# A nanobody against the helix and loop surface of an OmpR/PhoB-type domain

A surface that mixes polar groups with small patches of hydrocarbon poses an awkward problem: a binder has to cover the greasy parts while compensating every polar group it takes away from water. The site here, on an OmpR/PhoB-type domain-containing protein from Nesterenkonia, is such a mixture, spread over helices and adjoining loops.

Target sequence: MTETAPEVADDDYSLSMRTRSGELEIVGNEVRLPEPHQEPIRLAPGPLALMRVLVKAQGAVLSRNHLLTVLPHCGSEHALEMWVSRLRRSLPDPEMVKTVVKRGYRLAV

Starting nanobody (VHH): QLQLVESGGGLVQAGGSMRLSCAASRNITSYYIGWHRQAPGKQRELVAKIRGRYLTYADSVKGRFTISRDNTKNTVYLQMNSLKVEDTAVYYCAAGSLEEPETYWGQGTQVTVSS

Predicted structure:
């Protein structure tokens, strides 16, 4: 049986994280921010996988090596940096994804 | 806690082959298992990872290294062929999941490729 990489079994699963402004949610491929009048943000599979892992970490720093281990189809630091860049461009505030120098990345919301 | 133990490292001539093993203390079906390596003075880098049927390789090892698993033994293997001096490093087994932020690491096994 030949398969492409399947979506993670819980991609219909609601994920949430408390922020200073309320609750951020991921439902399917949409990020829903708590700010009034902010439209939901639809993410492509790579940035979506990254965002889900960052939300599950609840603001904790995830090392580059952790991310390289768990992100589907992410096989190098260069690929990871491209996914981070794409995620930042998709968000209304790119500073929501912080680089923690020499440690990794976290969601700062 | 999940424990990982690497084995199979040692000294090998350039052009040779070596097989590394990563034995897990319990069932690892829900984890991505990866091999990372760290050469002296360099940062740790991903070499290969596996979850289910999905395999990923670093460009530097494609066509030379093969990752595989034996589900009956909770063990993941890294077959390394056509070894180069540049492959010299400590090789670490890592396990991670989308359900938790922790990465579980083995203690590492040294691979030394001599010219």
């Amino acid at each position: 049986m030949t398969e492409t990489a399947p979506e993670v079994a819980d991609d219909d699963y609601s994920l949430s994280m408390r922020t200073r402004s309320g609750e951020l949610e991921i439902v399917g491929n949409e990020v829903r921010l708590p700010e009034p009048h902010q439209e939901p943000i639809r993410l492509a599979p790579g940035p979506l996988a990254l965002m889900r892992v960052l939300v599950k970490a609840q603001g904790a720093v995830l090392s580059r090596n952790h991310l390289l281990t768990v992100l589907p189809h992410c096989g190098s630091e260069h690929a990871l940096e491209m996914w981070v860049s794409r995620l930042r461009r998709s968000l209304p505030d790119p500073e929501m994804v912080k680089t923690v120098v020499k440690r990794g990345y976290r969601l700062a919301v | 806690q999940l424990q990982l133990v690497e084995s199979g490292g040692g000294l090998v001539q350039a052009g040779g082959s070596m097989r590394l093993s990563c034995a897990a203390s319990r069932n690892i079906t829900s984890y991505y298992i990866g091999w990372h390596r760290q050469a002296p003075g360099k940062q740790r880098e991903l070499v290969a990872k596996i979850r289910g049927r999905y395999l990923t390789y670093a460009d530097s090892v494609k066509g030379r290294f093969t990752i595989s698993r034996d589900n009956t033994k909770n063990t993941v293997y890294l077959q390394m062929n056509s070894l180069k001096v540049e492959d010299t490093a400590v090789y670490y087994c890592a396990a991670g999941s989308l359900e938790e932020p922790e990465t579980y690491w083995g203690q590492g096994t040294q691979v030394t490729v001599s010219s």

Every structure and every effect on binding described here comes from computation, not experiment. Residues are numbered sequentially along each chain, not by an antibody scheme. Each round modifies the running best, initially the starting nanobody.

## Round 1: Y54->V + L98->F + E100->L

Taken together, Y54->V + L98->F + E100->L are predicted to be roughly binding-neutral. In the binder's CDR2, position 54 trades target P6 for H73. In CDR3, position 98 shifts from target V70 to V53 and K56, while position 100 still only grazes target H66. Packing seems mostly redistributed, and the starting design stays.

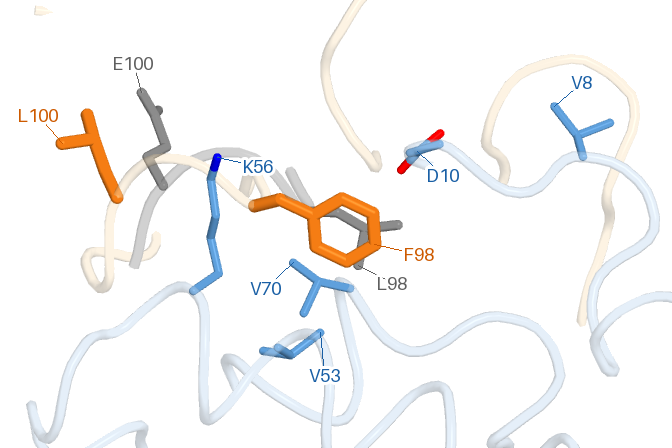
L98->F + E100->L near target V53, K56 and V70, with old side chains gray, new ones orange and target residues blue. Dashes in these pictures mark polar contacts in a single prediction; only those that persist from model to model count as bonds in the text.

## Round 2: S97->W

With S97->W, predicted binding deteriorates versus the running best. This CDR3 serine sits at the edge of contact with target H66 and V70, and the tryptophan variant cannot be placed reliably on the target. There may be no room for an indole.

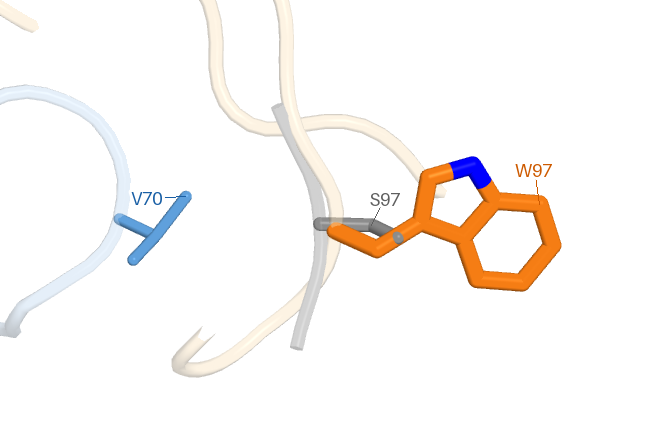
S97->W beside target V70, with the variant laid onto the earlier pose.

## Round 3: S97->T

Consider S97->T: relative to the running best, computed affinity is lowered. Threonine keeps the hydroxyl and adds just a methyl near target H66 and V70, yet again no dependable binding mode emerges. Both results suggest a position with little tolerance for extra bulk, and serine stays.

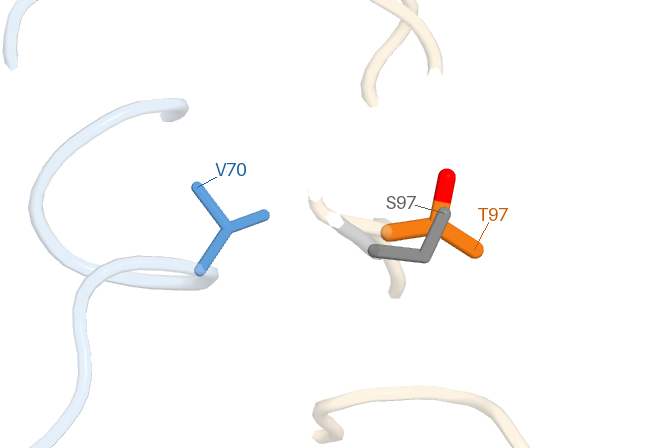
S97->T beside target V70.

## Round 4: Y32->L + Y54->F + L98->Q

Modelled binding for Y32->L + Y54->F + L98->Q seems weaker than for the running best. Beforehand, Y32 in CDR1 rests on target T69 and V70, binder Y54 on target P6, and binder L98 on target V70. The variant's placement is uncertain. Poorer cover for V70 is a plausible cause, but no single substitution can be blamed.

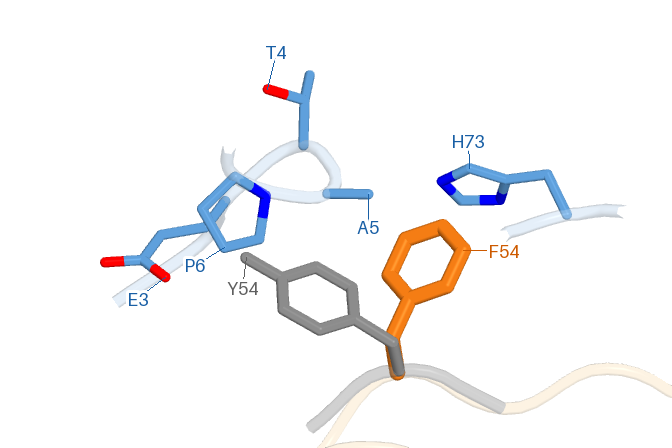
Y54->F near target E3, P6 and H73, with the variant laid onto the earlier pose.

## Round 5: T56->E

Next is T56->E, and predicted affinity improves greatly. The CDR2 threonine hardly reaches target H73 and G75, whereas glutamate lies against H73 and hydrogen-bonds to its backbone. The longer side chain probably brings an acceptor within reach of the loop. Binder Y54 also gains packing on target P72 and a bond to the H73 backbone, and binder S97 gains a backbone hydrogen bond to target H66. This becomes the running best.

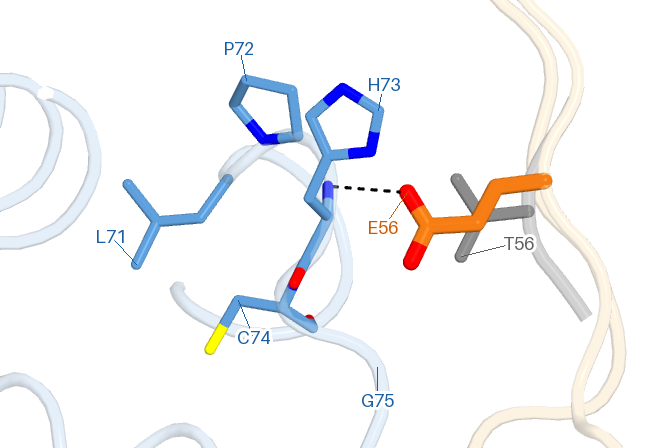
T56->E beside the target loop from L71 to G75.

## Round 6: E56->Y

On its own, E56->Y appears to disfavor binding in the model. Tyrosine settles against target G75, giving up both the packing and the backbone hydrogen bond at H73. A ring apparently cannot stand in for the carboxylate, and E56 is kept.

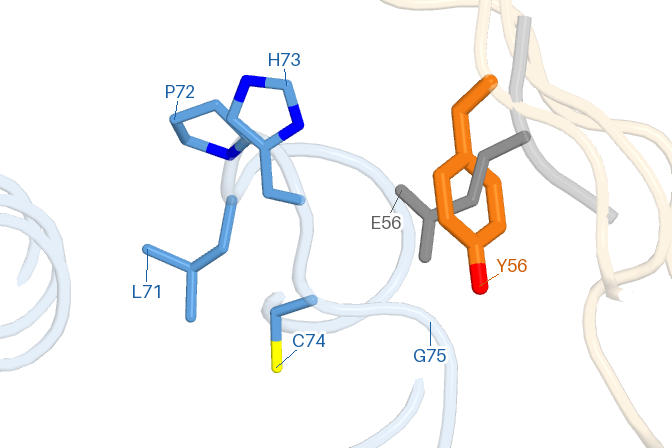
E56->Y with target residues L71 to G75.

## Round 7: G34->S

With G34->S, computed binding improves over the running best. The CDR1 glycine only brushes target T69, while serine packs against it and forms a hydrogen bond, as suits two small hydroxyl-bearing residues. Binder H36 loses its own bond to T69, and binder Y54 loses its contacts with target P72 and the H73 backbone. Meanwhile binder R51 reaches target P72, and binder L98 reaches target K56. The gain may reflect this whole rearrangement, and S34 is carried forward.

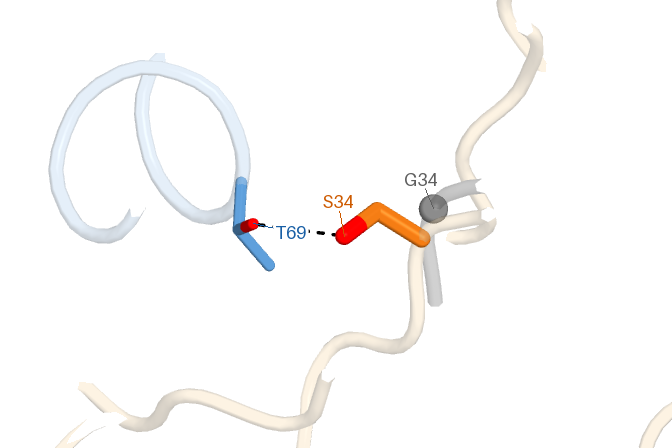
G34->S beside target T69.

## Round 8: G96->A

Consider G96->A, which raises predicted affinity over the running best. Glycine at this CDR3 position makes only glancing contact with target H66, T69 and V70. Alanine packs against H66 and T69, probably filling a small gap, and may also stiffen the binder's backbone. A96 joins the running best.

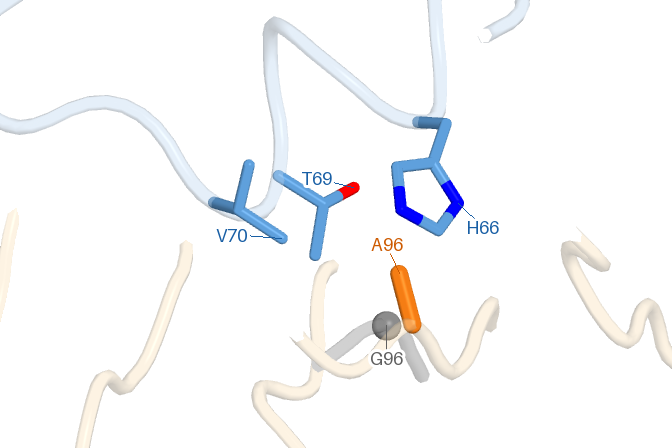
G96->A with target H66, T69 and V70.

## Round 9: R51->H + L55->T + E99->R

Modelled binding for R51->H + L55->T + E99->R seems stronger than for the running best. None of the new side chains holds a steady contact: binder position 51 leaves target P72, position 55 remains unengaged, and position 99 loses its salt bridge to target K56. However, binder Y54 regains target P72 and hydrogen-bonds to both the backbone and side chain of H73. The benefit may be indirect and cannot be assigned to one substitution. All three are kept.

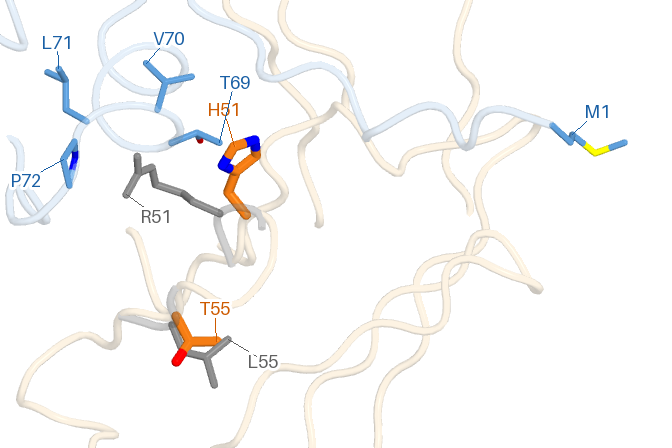
R51->H + L55->T with target M1 and T69 to P72.

## Round 10: K49->I

Next is K49->I, and predicted affinity worsens sharply. This CDR2 lysine lies against target T69 and hydrogen-bonds to the backbone of L68, L71 and C74. An ammonium group is well suited to the carbonyls left exposed where a helix ends. Isoleucine has nothing to donate to them, which probably explains why the variant finds no convincing placement.

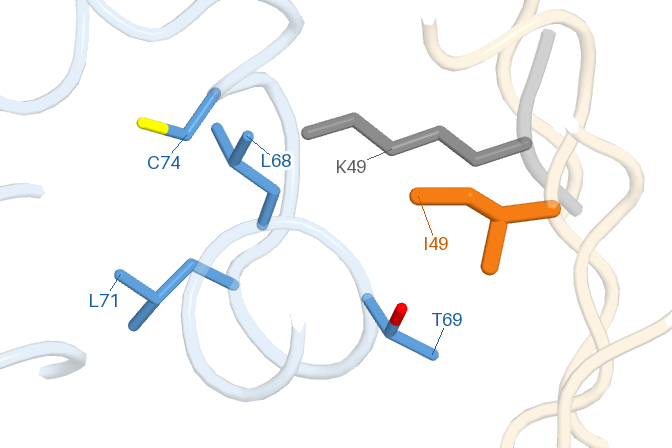
K49->I with target L68, T69, L71 and C74.

## Round 11: K49->F

Taken alone, K49->F is predicted to disfavor binding strongly. The nanobody adopts a different pose, with phenylalanine against target A57, A60 and L62, and the lysine's backbone bonds are gone. Neither aliphatic nor aromatic bulk seems to replace that polar anchor, so K49 stays.

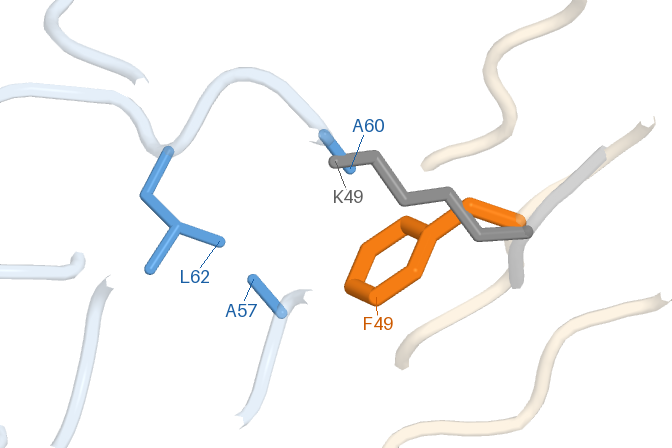
K49->F near target A57, A60 and L62, with the old binder laid onto the new pose.

## Round 12: P101->A

With P101->A, computed binding holds about steady versus the running best. This CDR3 position loses its packing against target A60 but keeps its backbone hydrogen bond to H66. The ring therefore looks dispensable, though with no gain the running best retains proline.

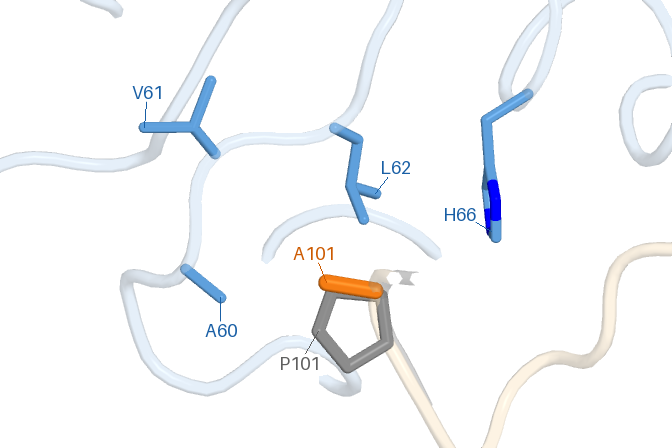
P101->A near target A60, V61, L62 and H66.

## Round 13: Y32->Q

Consider Y32->Q: expected affinity falls below that of the running best. Glutamine still touches target T69 and V70, so the contact partners alone do not explain the loss. A broad, rigid ring may cover them better than a flexible amide does, which would also fit the weaker variant carrying leucine here.

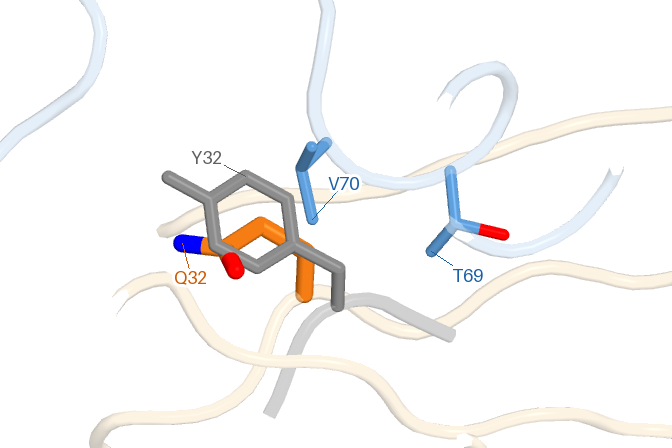
Y32->Q against target T69 and V70.

## Round 14: A96->L

Predicted binding for A96->L is far weaker than for the running best. Alanine fits against target H66 and T69, whereas the leucine variant has no well-defined position on the target. Together with the glycine result, this suggests a space about the size of a methyl group.

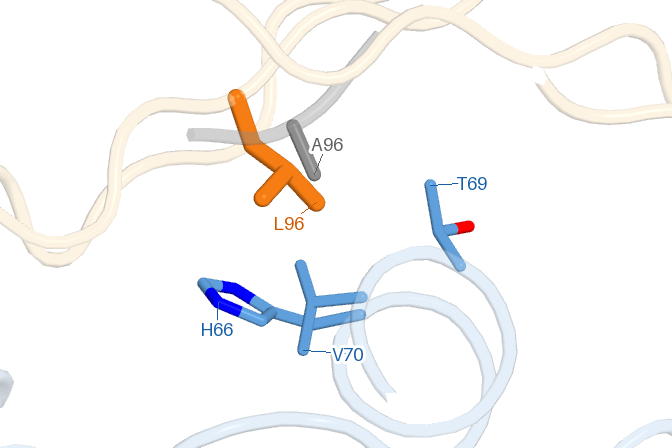
A96->L with target H66, T69 and V70.

## Round 15: E100->Y

Next is E100->Y, and computed affinity is essentially maintained. Glutamate and tyrosine both merely skim target H66, as leucine did earlier. This side chain appears peripheral to the interface, and the running best is unchanged.

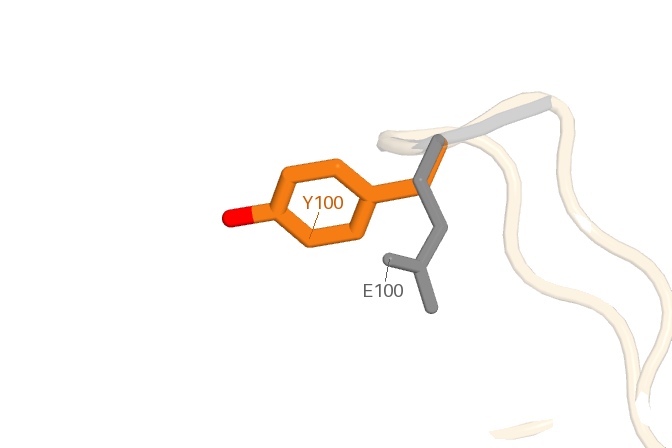
E100->Y, with no target residue close enough to be drawn.

## Round 16: E56->L

By itself, E56->L appears to disfavor modelled binding. Leucine still leans on target H73, but its side chain cannot hydrogen-bond to the backbone, and binder Y54 loses its bond to the H73 side chain. Packing alone seems insufficient at this loop.

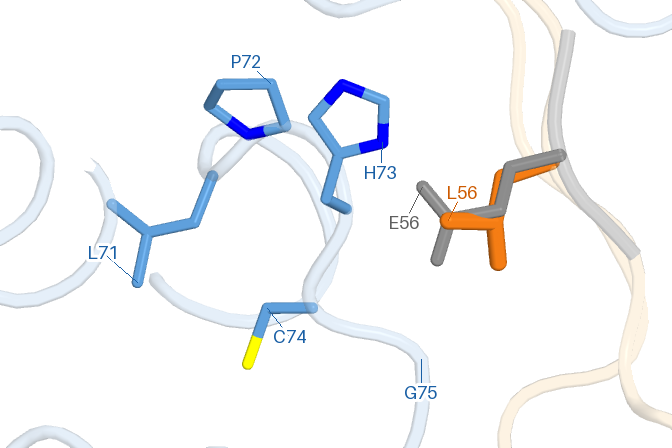
E56->L beside target L71 to G75.

## Round 17: E56->I

With E56->I, predicted binding deteriorates greatly versus the running best. Isoleucine likewise touches target H73 without making the backbone bond. The contacts do not explain why it fares worse than leucine, though branching close to the main chain may be harder to accommodate. Glutamate remains.

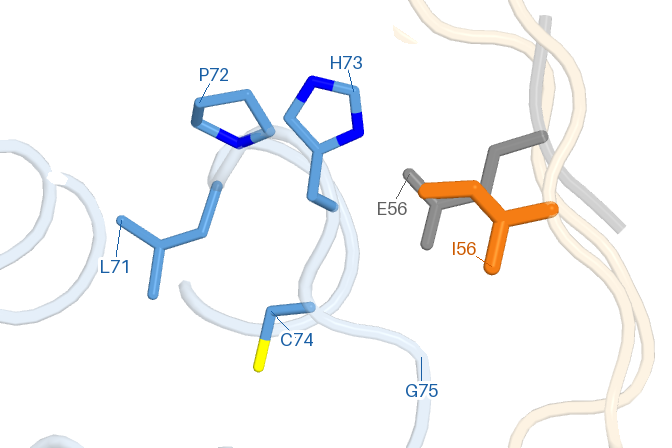
E56->I beside target L71 to G75.

## Round 18: Y54->S + E56->D + P101->V

Consider Y54->S + E56->D + P101->V, which lowers computed affinity relative to the running best. Serine gives up tyrosine's contacts with target P72 and H73. Aspartate bonds to both the backbone and side chain of H73 but no longer packs against it. Valine keeps proline's contacts and adds target L62, while binder E100 gains a backbone bond to target H66. The new contacts evidently do not compensate, and the set is not kept.

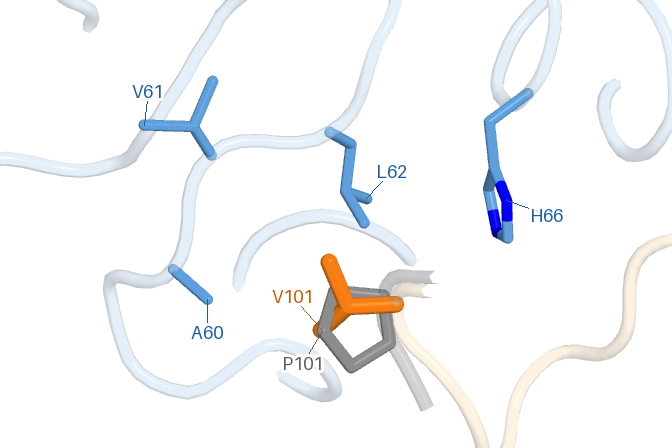
P101->V near target A60, V61, L62 and H66.

## Round 19: Y54->S

Modelled binding for Y54->S seems level with the running best. Serine again loses all of tyrosine's packing and hydrogen bonds at target P72 and H73, while binder E56 shifts its packing from H73 to P72. The tyrosine's contacts thus appear to be worth little overall. The previous round's loss more likely involves the aspartate, the valine or the combination. Y54 is retained.

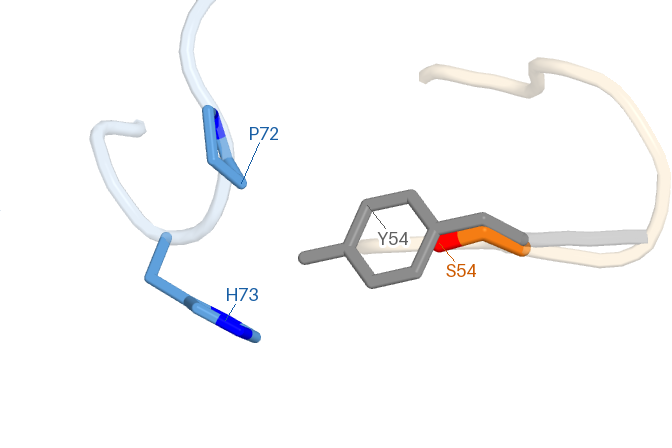
Y54->S beside target P72 and H73.

## The final design: G34->S + R51->H + L55->T + T56->E + G96->A + E99->R

The overall best is the design from round 9. It is predicted to bind far better than the start, and its interface is modelled with confidence.

Final sequence: QLQLVESGGGLVQAGGSMRLSCAASRNITSYYISWHRQAPGKQRELVAKIHGRYTEYADSVKGRFTISRDNTKNTVYLQMNSLKVEDTAVYYCAAASLREPETYWGQGTQVTVSS

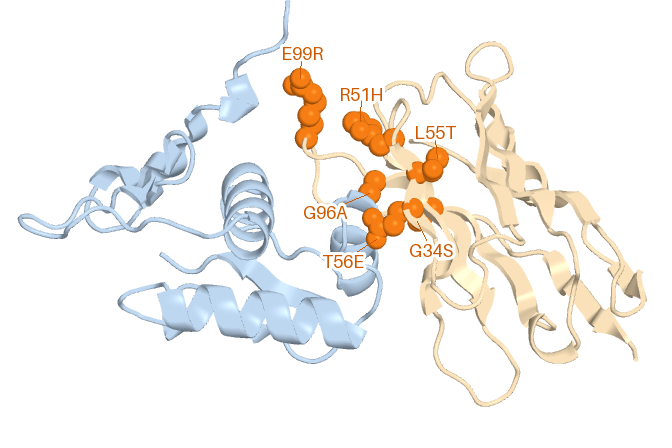
The final complex, with the target pale blue, the binder pale orange and side chains that differ from the start as orange spheres.

## What this target wants from a binder

The predictions favor polar side chains that reach the target's backbone at the helix end and the following loop. Binder position 49 wants lysine, which bonds to target L68, L71 and C74, and position 56 does best with glutamate against target H73. Hydrophobic or aromatic replacements are disfavored at both.

Along target H66, T69 and V70, the predictions favor a close fit: tyrosine at binder position 32, serine at 34, alanine at 96 and serine at 97. Extra bulk at 96 or 97 is best avoided. Binder H36 and W105 on target N65, L46 on target G75, and T103 on target H66 also line the interface, but are untested, and binder L98 is never varied alone.

Binder positions 54, 100 and 101 each tolerate a single substitution, and the salt bridge from position 99 appears dispensable. These are the places with some freedom, provided the backbone anchors and the snug fit against the helix are preserved.